# Mutating a nanobody against a response regulatory domain-containing protein

The target is a response regulatory domain-containing protein from unclassified Betaproteobacteria.

Target sequence: MATNILVVDDNPDLGLTLKLALELEGYAAEIATTGTEALARQRQNPAHVVITDIFMPDSDGFELIGTVKREFPATRIIVMSGGGQKLKRDYLSSAELMGVDATLQKPFEIGDLLKVLKSF

Starting nanobody, numbered sequentially along its chain: EVQLVESGGGLVQPGGSLRLSCVGSGRLSDYAITGWYRQAPGQEPEFLARILYNGETNYADSVKGRFTISRDLAKSTVYLQMDYLKPEDTAVYYCNAWRLKNIQEAWGQGTQVTVSS

Computed backbone of the complex, before any changes:
């Protein structure tokens, strides 16, 4: 059974690029562009892994992480970071406090993401 | 670093046609998405068309039926055929691409298209 992944990013081309890269490696992947859409999709069809950006204009990515951890404790969470200097400094501490399973700095090699996925 | 170079812009009369080219520094198989955007002065960039690594295409409603995206894998070139051009199509046209390997976006420098009598 293929690992089911939900990619959450407000940039639809980034999400589509990740989806295509993951599908080439045999994963099933879906995209959401807001936290609200992500939660709706997760509730309808729980993913094994959620890969999310923290910094989205319409929603707080930390709120998404908290809700997914509460409602879907078996779901693994990978956080992508590509923000500015200020966001970079706050990102690591906040993600560690929430207990996310991994973090990746944008831009990242697909190979690094695959290593994380295989470690689950 | 990805380098994208657009060409084929110019001055054309209303109703005319142009074909834009975008050449990348790598192979097209390295990109998940290659696409075209345009920007008129003082406006946000407008998506026009994209072509995926598997050949699937998508178009903005505003250009459907008039613009066609295509590619030549051997030349690592993506094309935008623009037909029935209108003065409203006047803009700087940009090539955009997303690499599969490192999930990275790149933009070309742009080519001017002017549709005028």
């Amino acid at each position: 059974m293929a690992t089911n992944i939900l990619v959450v990013d407000d940039n639809p081309d980034l999400g589509l690029t990740l989806k295509l890269a993951l599908e080439l490696e045999g994963y099933a992947a879906e995209i959401a562009t807001t936290g609200t859409e992500a939660l709706a999709r997760q509730r309808q069809n729980p993913a094994h892994v959620v890969i999310t950006d923290i910094f989205m204009p319409d929603s707080d990515g930390f709120e998404l992480i908290g809700t997914v951890k509460r409602e879907f404790p078996a779901t693994r969470i990978i956080v992508m970071s590509g923000g500015g200097q200020k966001l970079k400094r706050d990102y690591l501490s906040s993600a560690e406090l929430m207990g996310v399973d991994a973090t990746l700095q944008k831009p990242f090699e697909i190979g690094d993401l695959l290593k994380v996925l295989k470690s689950f | 670093e990805v380098q994208l170079v657009e060409s084929g812009g110019g001055l054309v009369q209303p109703g005319g046609s142009l074909r834009l080219s975008c050449v990348g520094s790598g192979r097209l198989s390295d990109y998940a998405i290659t696409g075209w955007y345009r920007q008129a002065p003082g406006q946000e960039p407008e998506f026009l068309a994209r072509i995926l690594y598997n050949g699937e295409t998508n178009y903005a409603d505003s250009v459907k039926g008039r613009f066609t995206i295509s590619r030549d894998l051997a030349k690592s070139t993506v094309y935008l055929q623009m037909d029935y051009l209108k003065p409203e199509d006047t803009a700087v046209y940009y090539c955009n691409a997303w690499r599969l390997k490192n999930i990275q976006e790149a933009w070309g420098q742009g080519t001017q298209v002017t549709v005028s009598s």

All structures and effects on binding were computed, by comparing predicted interfaces, and none was measured.

## Step 1: I103L

With I103L introduced, the binder's predicted affinity rose. In CDR3, isoleucine had rested against target T17, L18 and F108. Leucine kept these contacts and also reached target I110. It branches farther from the backbone, which probably suited this largely hydrophobic patch. The variant became the current lead.

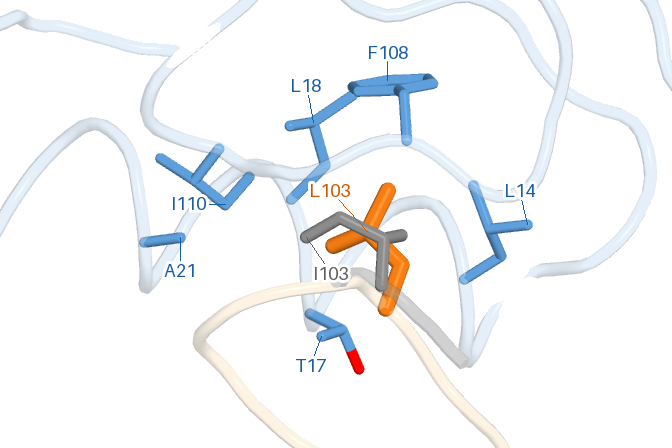
I103L beside target L18, F108 and I110, with the old side chain gray, the new one orange and target residues blue. Dashes in these pictures mark polar contacts in a single prediction; a bond that most other predictions lack is treated as absent in the text.

## Step 2: Y53W

In the Y53W variant, modelled binding was weaker than in the current lead. The CDR2 tyrosine had lain against L20 and L24 on a target helix, whereas tryptophan met only L24. Binder K101 gained a contact with target E109, but the larger ring apparently fitted less well, and the mutation was dropped.

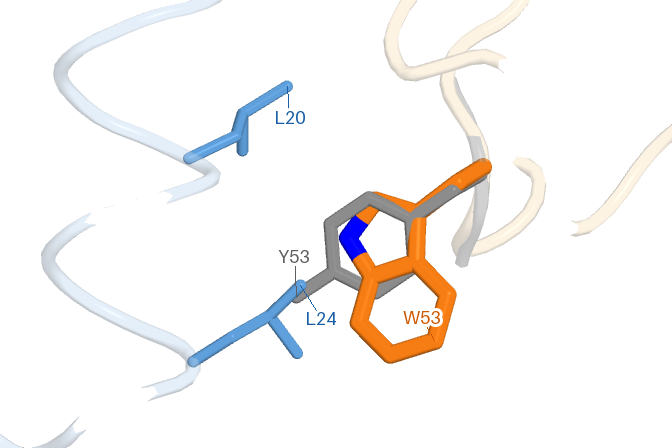
Y53W with target L20 and L24.

## Step 3: I33E

The I33E variant, built from the current lead, was predicted to be a far weaker binder. The CDR1 isoleucine had touched target D13 and L16. Glutamate lost L16 and placed its negative charge near that of D13. Repulsion and the loss of a hydrophobic contact probably both contributed, and I33 stayed.

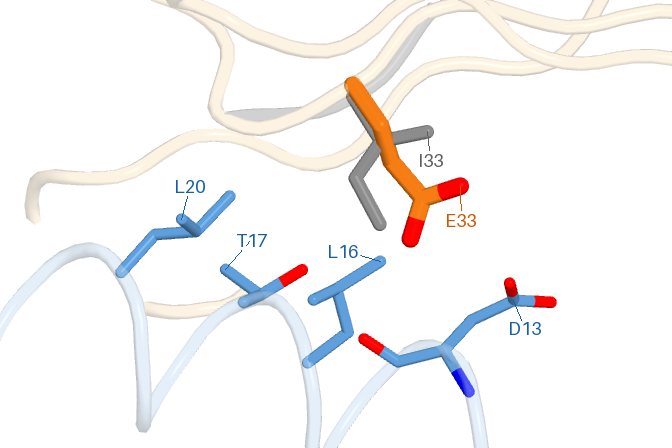
I33E with target D13 and L16.

## Step 4: L52I

All told, the L52I variant was expected to bind about as well as the current lead. Both side chains sat against target L20, suggesting that this CDR2 position accepted either shape of aliphatic residue. L52 was retained.

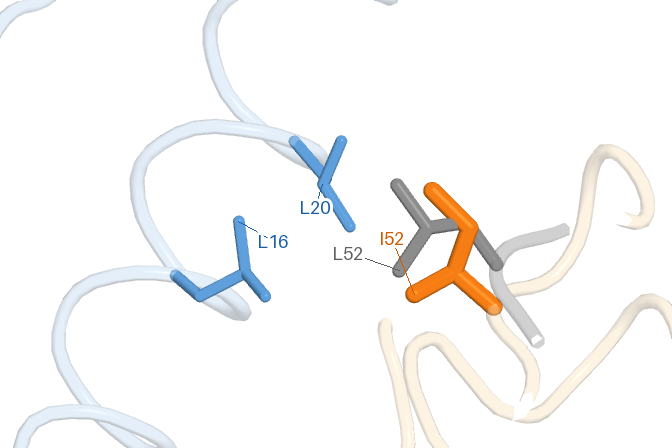
L52I with target L16 and L20.

## Step 5: A32W/L100F

Following A32W/L100F, the binder was predicted to hold the target far less tightly. A32 in CDR1 had nestled against target T17 and L20, and L100 in CDR3 against L20, A21 and L24. The variant could not be placed reliably, so its contacts were unknown. Tryptophan may have been too large for an alanine's space, but the mutations were not separated here. Neither was kept.

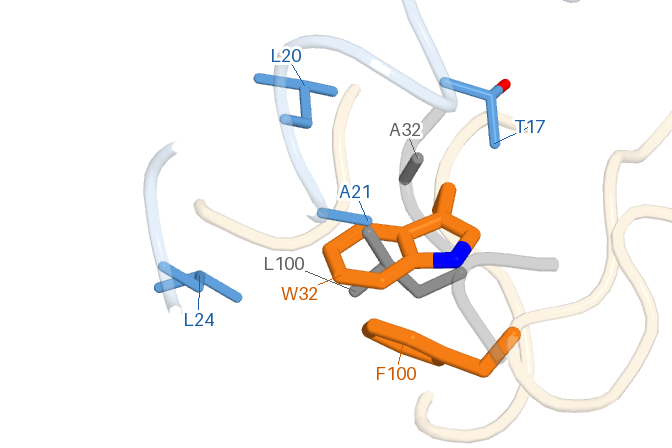
A32W/L100F with target T17, L20, A21 and L24.

## Step 6: L52F/L103H

Binding was evaluated for L52F/L103H, which hurt it badly in the model. Binder L52 had met target L20, while L103 had occupied the patch around L18, F108 and I110. No trustworthy arrangement of the complex emerged. A bulkier ring at 52 or a polar ring at 103 could have been responsible, and both leucines stayed.

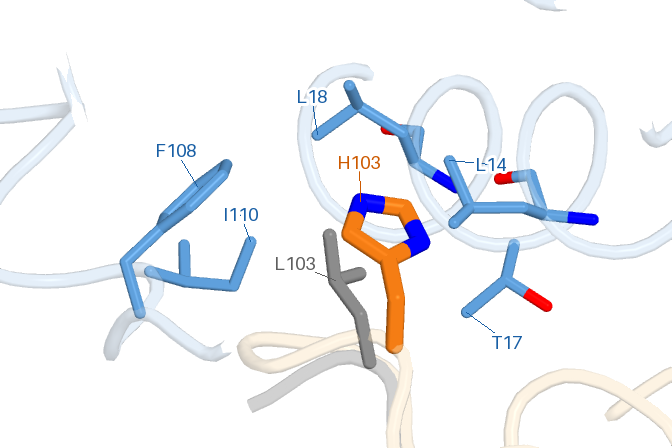
L103H near target L18, F108 and I110, with the variant laid onto the earlier design's pose.

## Step 7: I33R

With I33R introduced, computed affinity fell steeply. Arginine might have paired with target D13, but the binder no longer had a well-defined position on the target. Since glutamate had also fared badly, this CDR1 site probably needed a nonpolar side chain against target L16 more than a charge of either sign. The current lead stood.

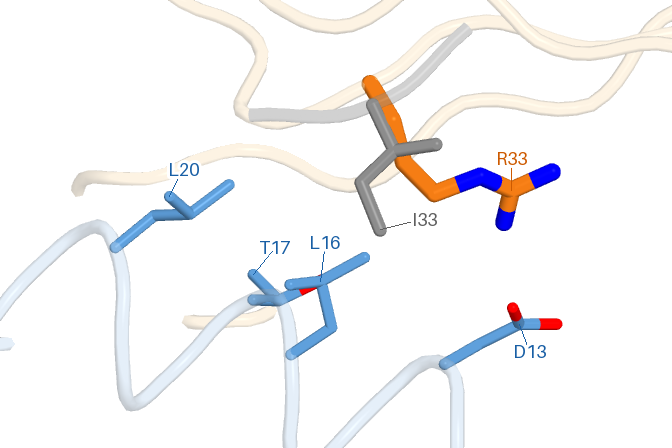
I33R with target D13 and L16.

## Step 8: N102H/L103W

In the N102H/L103W variant, predicted binding was much weaker than in the current lead. Binder N102 had touched target E109, next to the hydrophobic patch held by L103. The new complex was too uncertain to show contacts. Tryptophan may have overfilled that patch, although a cost from histidine could not be excluded. Both were discarded.

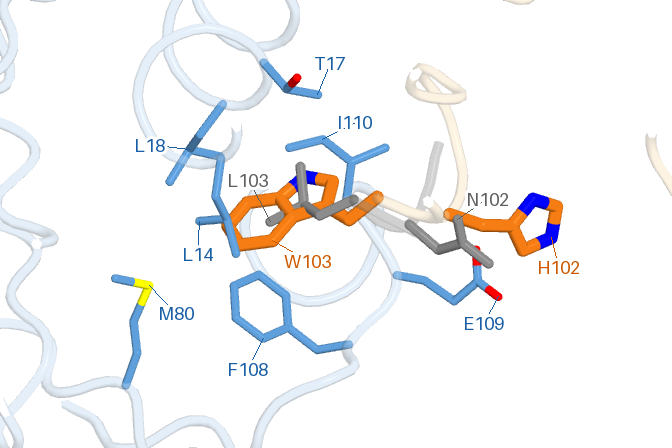
N102H/L103W with target L18, F108, E109 and I110.

## Step 9: R50I/L100F

Built from the current lead, R50I/L100F was modelled as neither clearly stronger nor weaker. In CDR2, R50 had formed a salt bridge with target D13, whereas isoleucine only grazed L16. Phenylalanine at binder position 100 preserved the contacts with target L20, A21 and L24.

The ring could therefore be accommodated, which pointed suspicion at A32W in step 5. The salt bridge seemed dispensable in this pairing, though a gain from one mutation might have hidden a loss from the other. Neither was adopted.

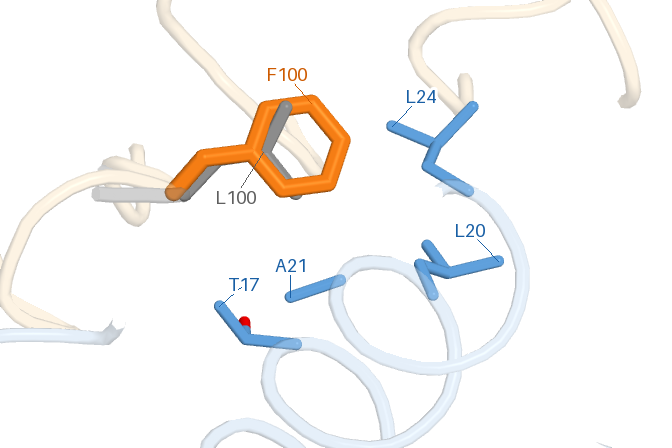
L100F with target L20, A21 and L24.

## Step 10: L103I/Q104R

All told, the L103I/Q104R variant was predicted to bind more weakly. Back at binder position 103, isoleucine touched target L14, L18 and F108 but lost T17 and I110. Its CDR3 neighbor Q104 had lacked a stable partner, and arginine there reached P107 in a target loop. Undoing step 1 was the likelier cause of the decline, and the pair was set aside.

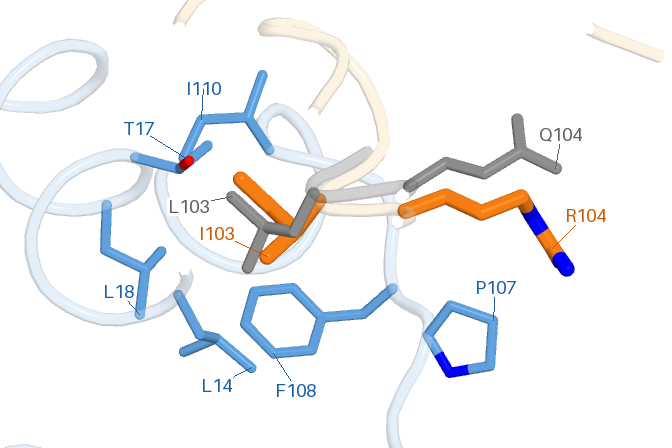
L103I/Q104R with target L14, L18, P107, F108 and I110.

## Step 11: L103V

Following L103V, the binder was expected to grip the target less tightly. Valine met target L14 and L18 but gave up T17, F108 and I110. Like isoleucine, it branches close to the backbone, and it is also shorter, so it probably could not span the patch. Leucine remained.

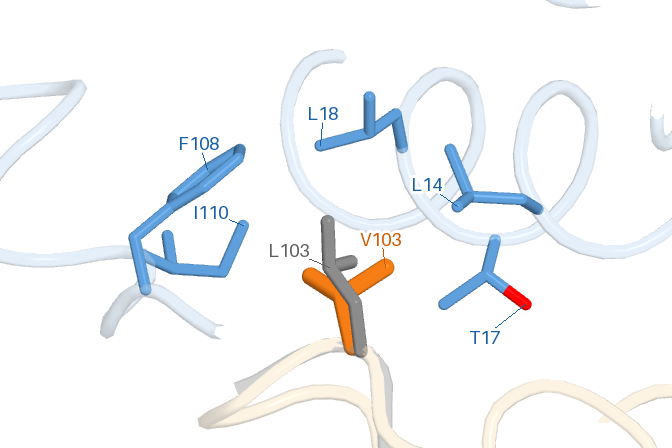
L103V with target L14, L18, F108 and I110.

## Step 12: N58D/K101R

The N58D/K101R pair neither helped nor hurt predicted binding appreciably. Position 58 in CDR2 had no lasting target contact in either form. In CDR3, arginine kept the backbone-to-backbone hydrogen bond from position 101 to target I110 and added a salt bridge with E109. Exposed charge pairs often gain little because they must compete with water, which may have applied here. The current lead was unchanged.

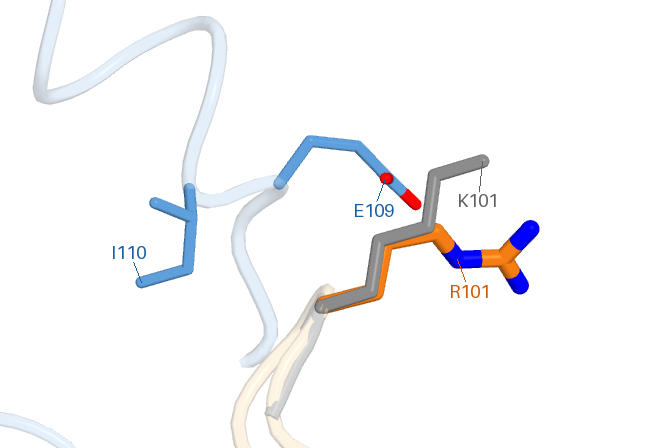
K101R with target E109 and I110.

## Step 13: Y53R/L100F

With Y53R/L100F introduced, modelled affinity dropped sharply. Both original binder residues had covered target L20 and L24, and the variant found no dependable binding position. Because L100F had been tolerated in step 9, the likelier problem was arginine's charge beside these leucines. The pair was not carried forward.

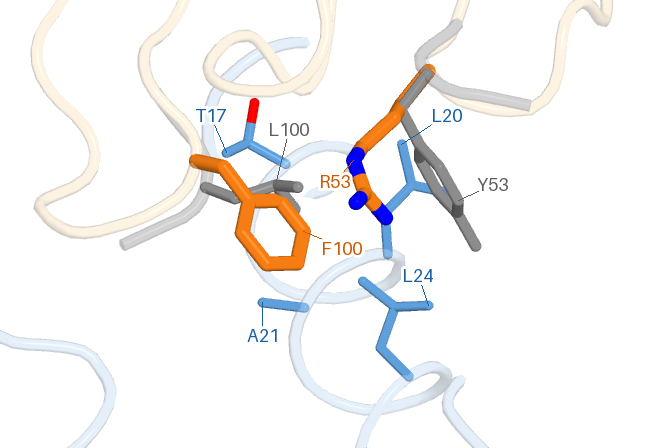
Y53R/L100F with target L20, A21 and L24.

## Step 14: Y53I/Q104R

In the Y53I/Q104R variant, predicted binding was stronger than in the current lead. Isoleucine at binder position 53 merely brushed target L20, giving up tyrosine's packing against L20 and L24. Binder R104 again reached target P107, this time with L103 in place. Extensive packing at 53 was apparently unnecessary, but the gain could not be assigned to either mutation alone. This variant became the current lead.

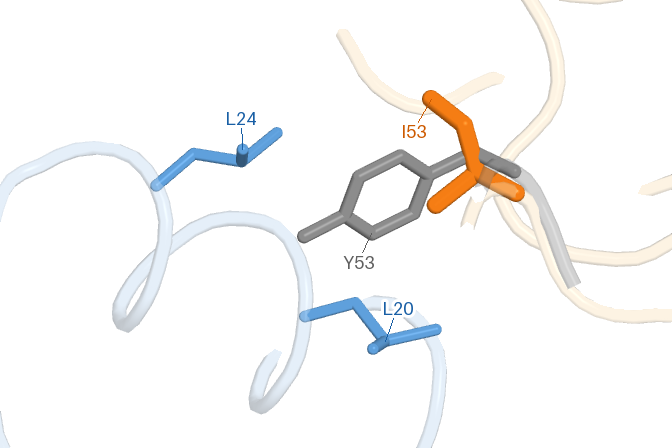
Y53I with target L20 and L24.

## Step 15: R50G/L100N

The R50G/L100N variant, made from the current lead, was computed to be a much weaker binder, and its placement was uncertain. Glycine removed the side chain that had paired with target D13. Asparagine put a polar amide where leucine had covered target L20, A21 and L24. Step 9 had tolerated losing R50, so L100N was the stronger suspect, although glycine could also have loosened CDR2. Neither was retained.

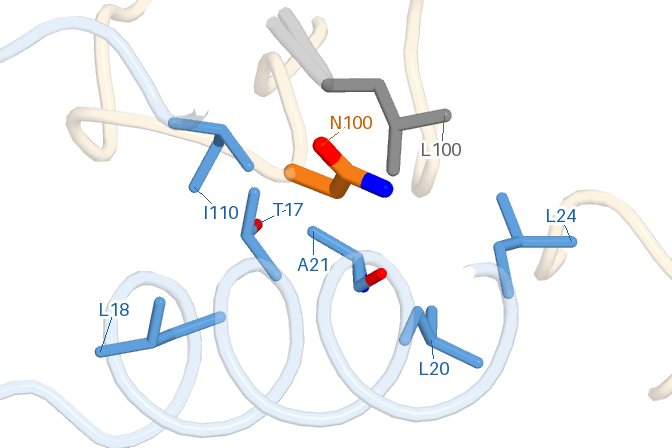
L100N near target L20, A21 and L24, with the variant laid onto the earlier design's pose.

## Step 16: T34I/R99T

All told, the T34I/R99T variant was predicted to bind more strongly. Position 34 in CDR1 stayed out of steady contact, and position 99 in CDR3 only skimmed target T17 before and after. Elsewhere, binder I33 lost its contact with target D13, framework residue Y37 lost its hydrogen bond to D13, and binder W98 lost target N11.

These contacts did not explain the improvement, which might have come from a change in loop shape. Both mutations entered the current lead.

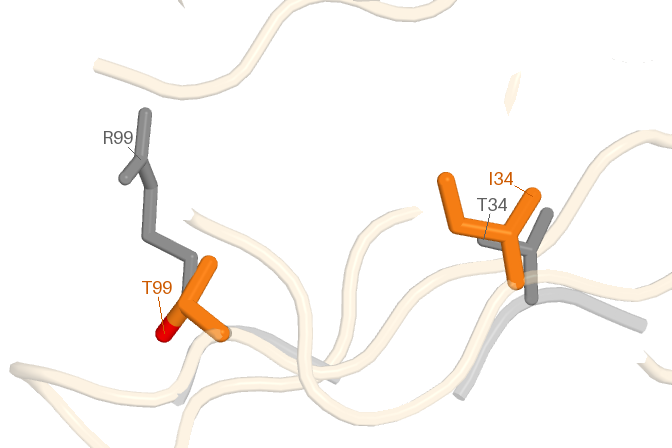
T34I/R99T, with no target residue close enough to be drawn.

## Step 17: I33F/T99D

Following I33F/T99D, the binder was expected to hold the target more tightly. Binder I33 had by then touched only target L16, while phenylalanine covered both L16 and D13. Aspartate at 99, like threonine, made only glancing contact with target T17. Binder Y37 regained its hydrogen bond to D13, and binder L100 and L103 picked up target L20 and E109, respectively.

A larger nonpolar residue at 33 was consistent with the poor showing of both charged ones, though T99D may have contributed. Both mutations were kept.

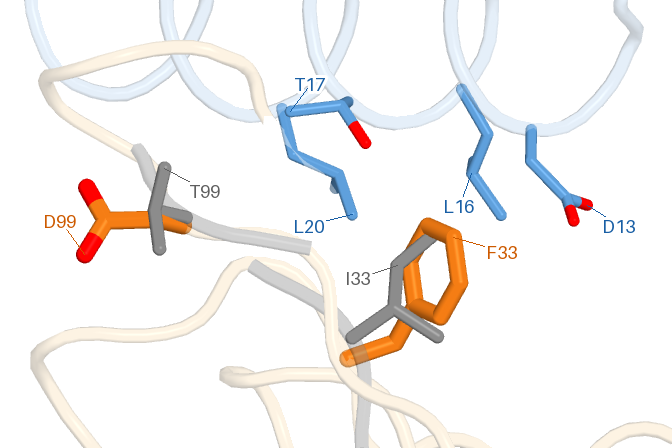
I33F/T99D with target D13, L16 and T17.

## The resulting design

The step 17 variant was the best overall, with a confidently modelled interface and far stronger predicted binding than the starting nanobody. It carried I33F/T34I/Y53I/R99D/I103L/Q104R.

Final sequence: EVQLVESGGGLVQPGGSLRLSCVGSGRLSDYAFIGWYRQAPGQEPEFLARILINGETNYADSVKGRFTISRDLAKSTVYLQMDYLKPEDTAVYYCNAWDLKNLREAWGQGTQVTVSS

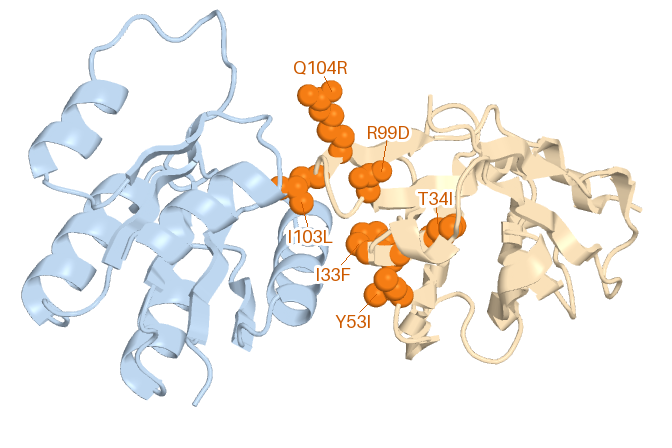
The whole final complex, with the target pale blue, the binder pale orange and side chains that differ from the start as orange spheres.

## What this target wants from a binder

The predictions favored nonpolar coverage of the target helix from D13 to L24. On the binder, this meant a small A32 against target T17 and L20, F33 against D13 and L16, and leucine or isoleucine at 52 against L20. Binder W98, which was never varied, lay on target D13, L14 and T17. Position 100 covered target L20, A21 and L24 with leucine, and accepted phenylalanine in one pairing.

The clearest preference was for leucine at binder position 103, spanning target L18, F108 and I110. Nearby, the backbone of binder residue 101 hydrogen-bonded to target I110, and R104 rested on P107. Target D13 had polar partners in binder Y37 and R50, although salt bridges to D13 or E109 showed no clear benefit in the paired mutations that removed or added them. Binder E105 remained close to the like charge of D13, and changing it was not tested.

The predictions argued most directly against a charge at binder position 33, tryptophan at 53, and isoleucine or valine at 103. With less certainty, because these came in pairs, they also disfavored tryptophan at 32, phenylalanine at 52, arginine at 53, asparagine at 100, and histidine or tryptophan at 103.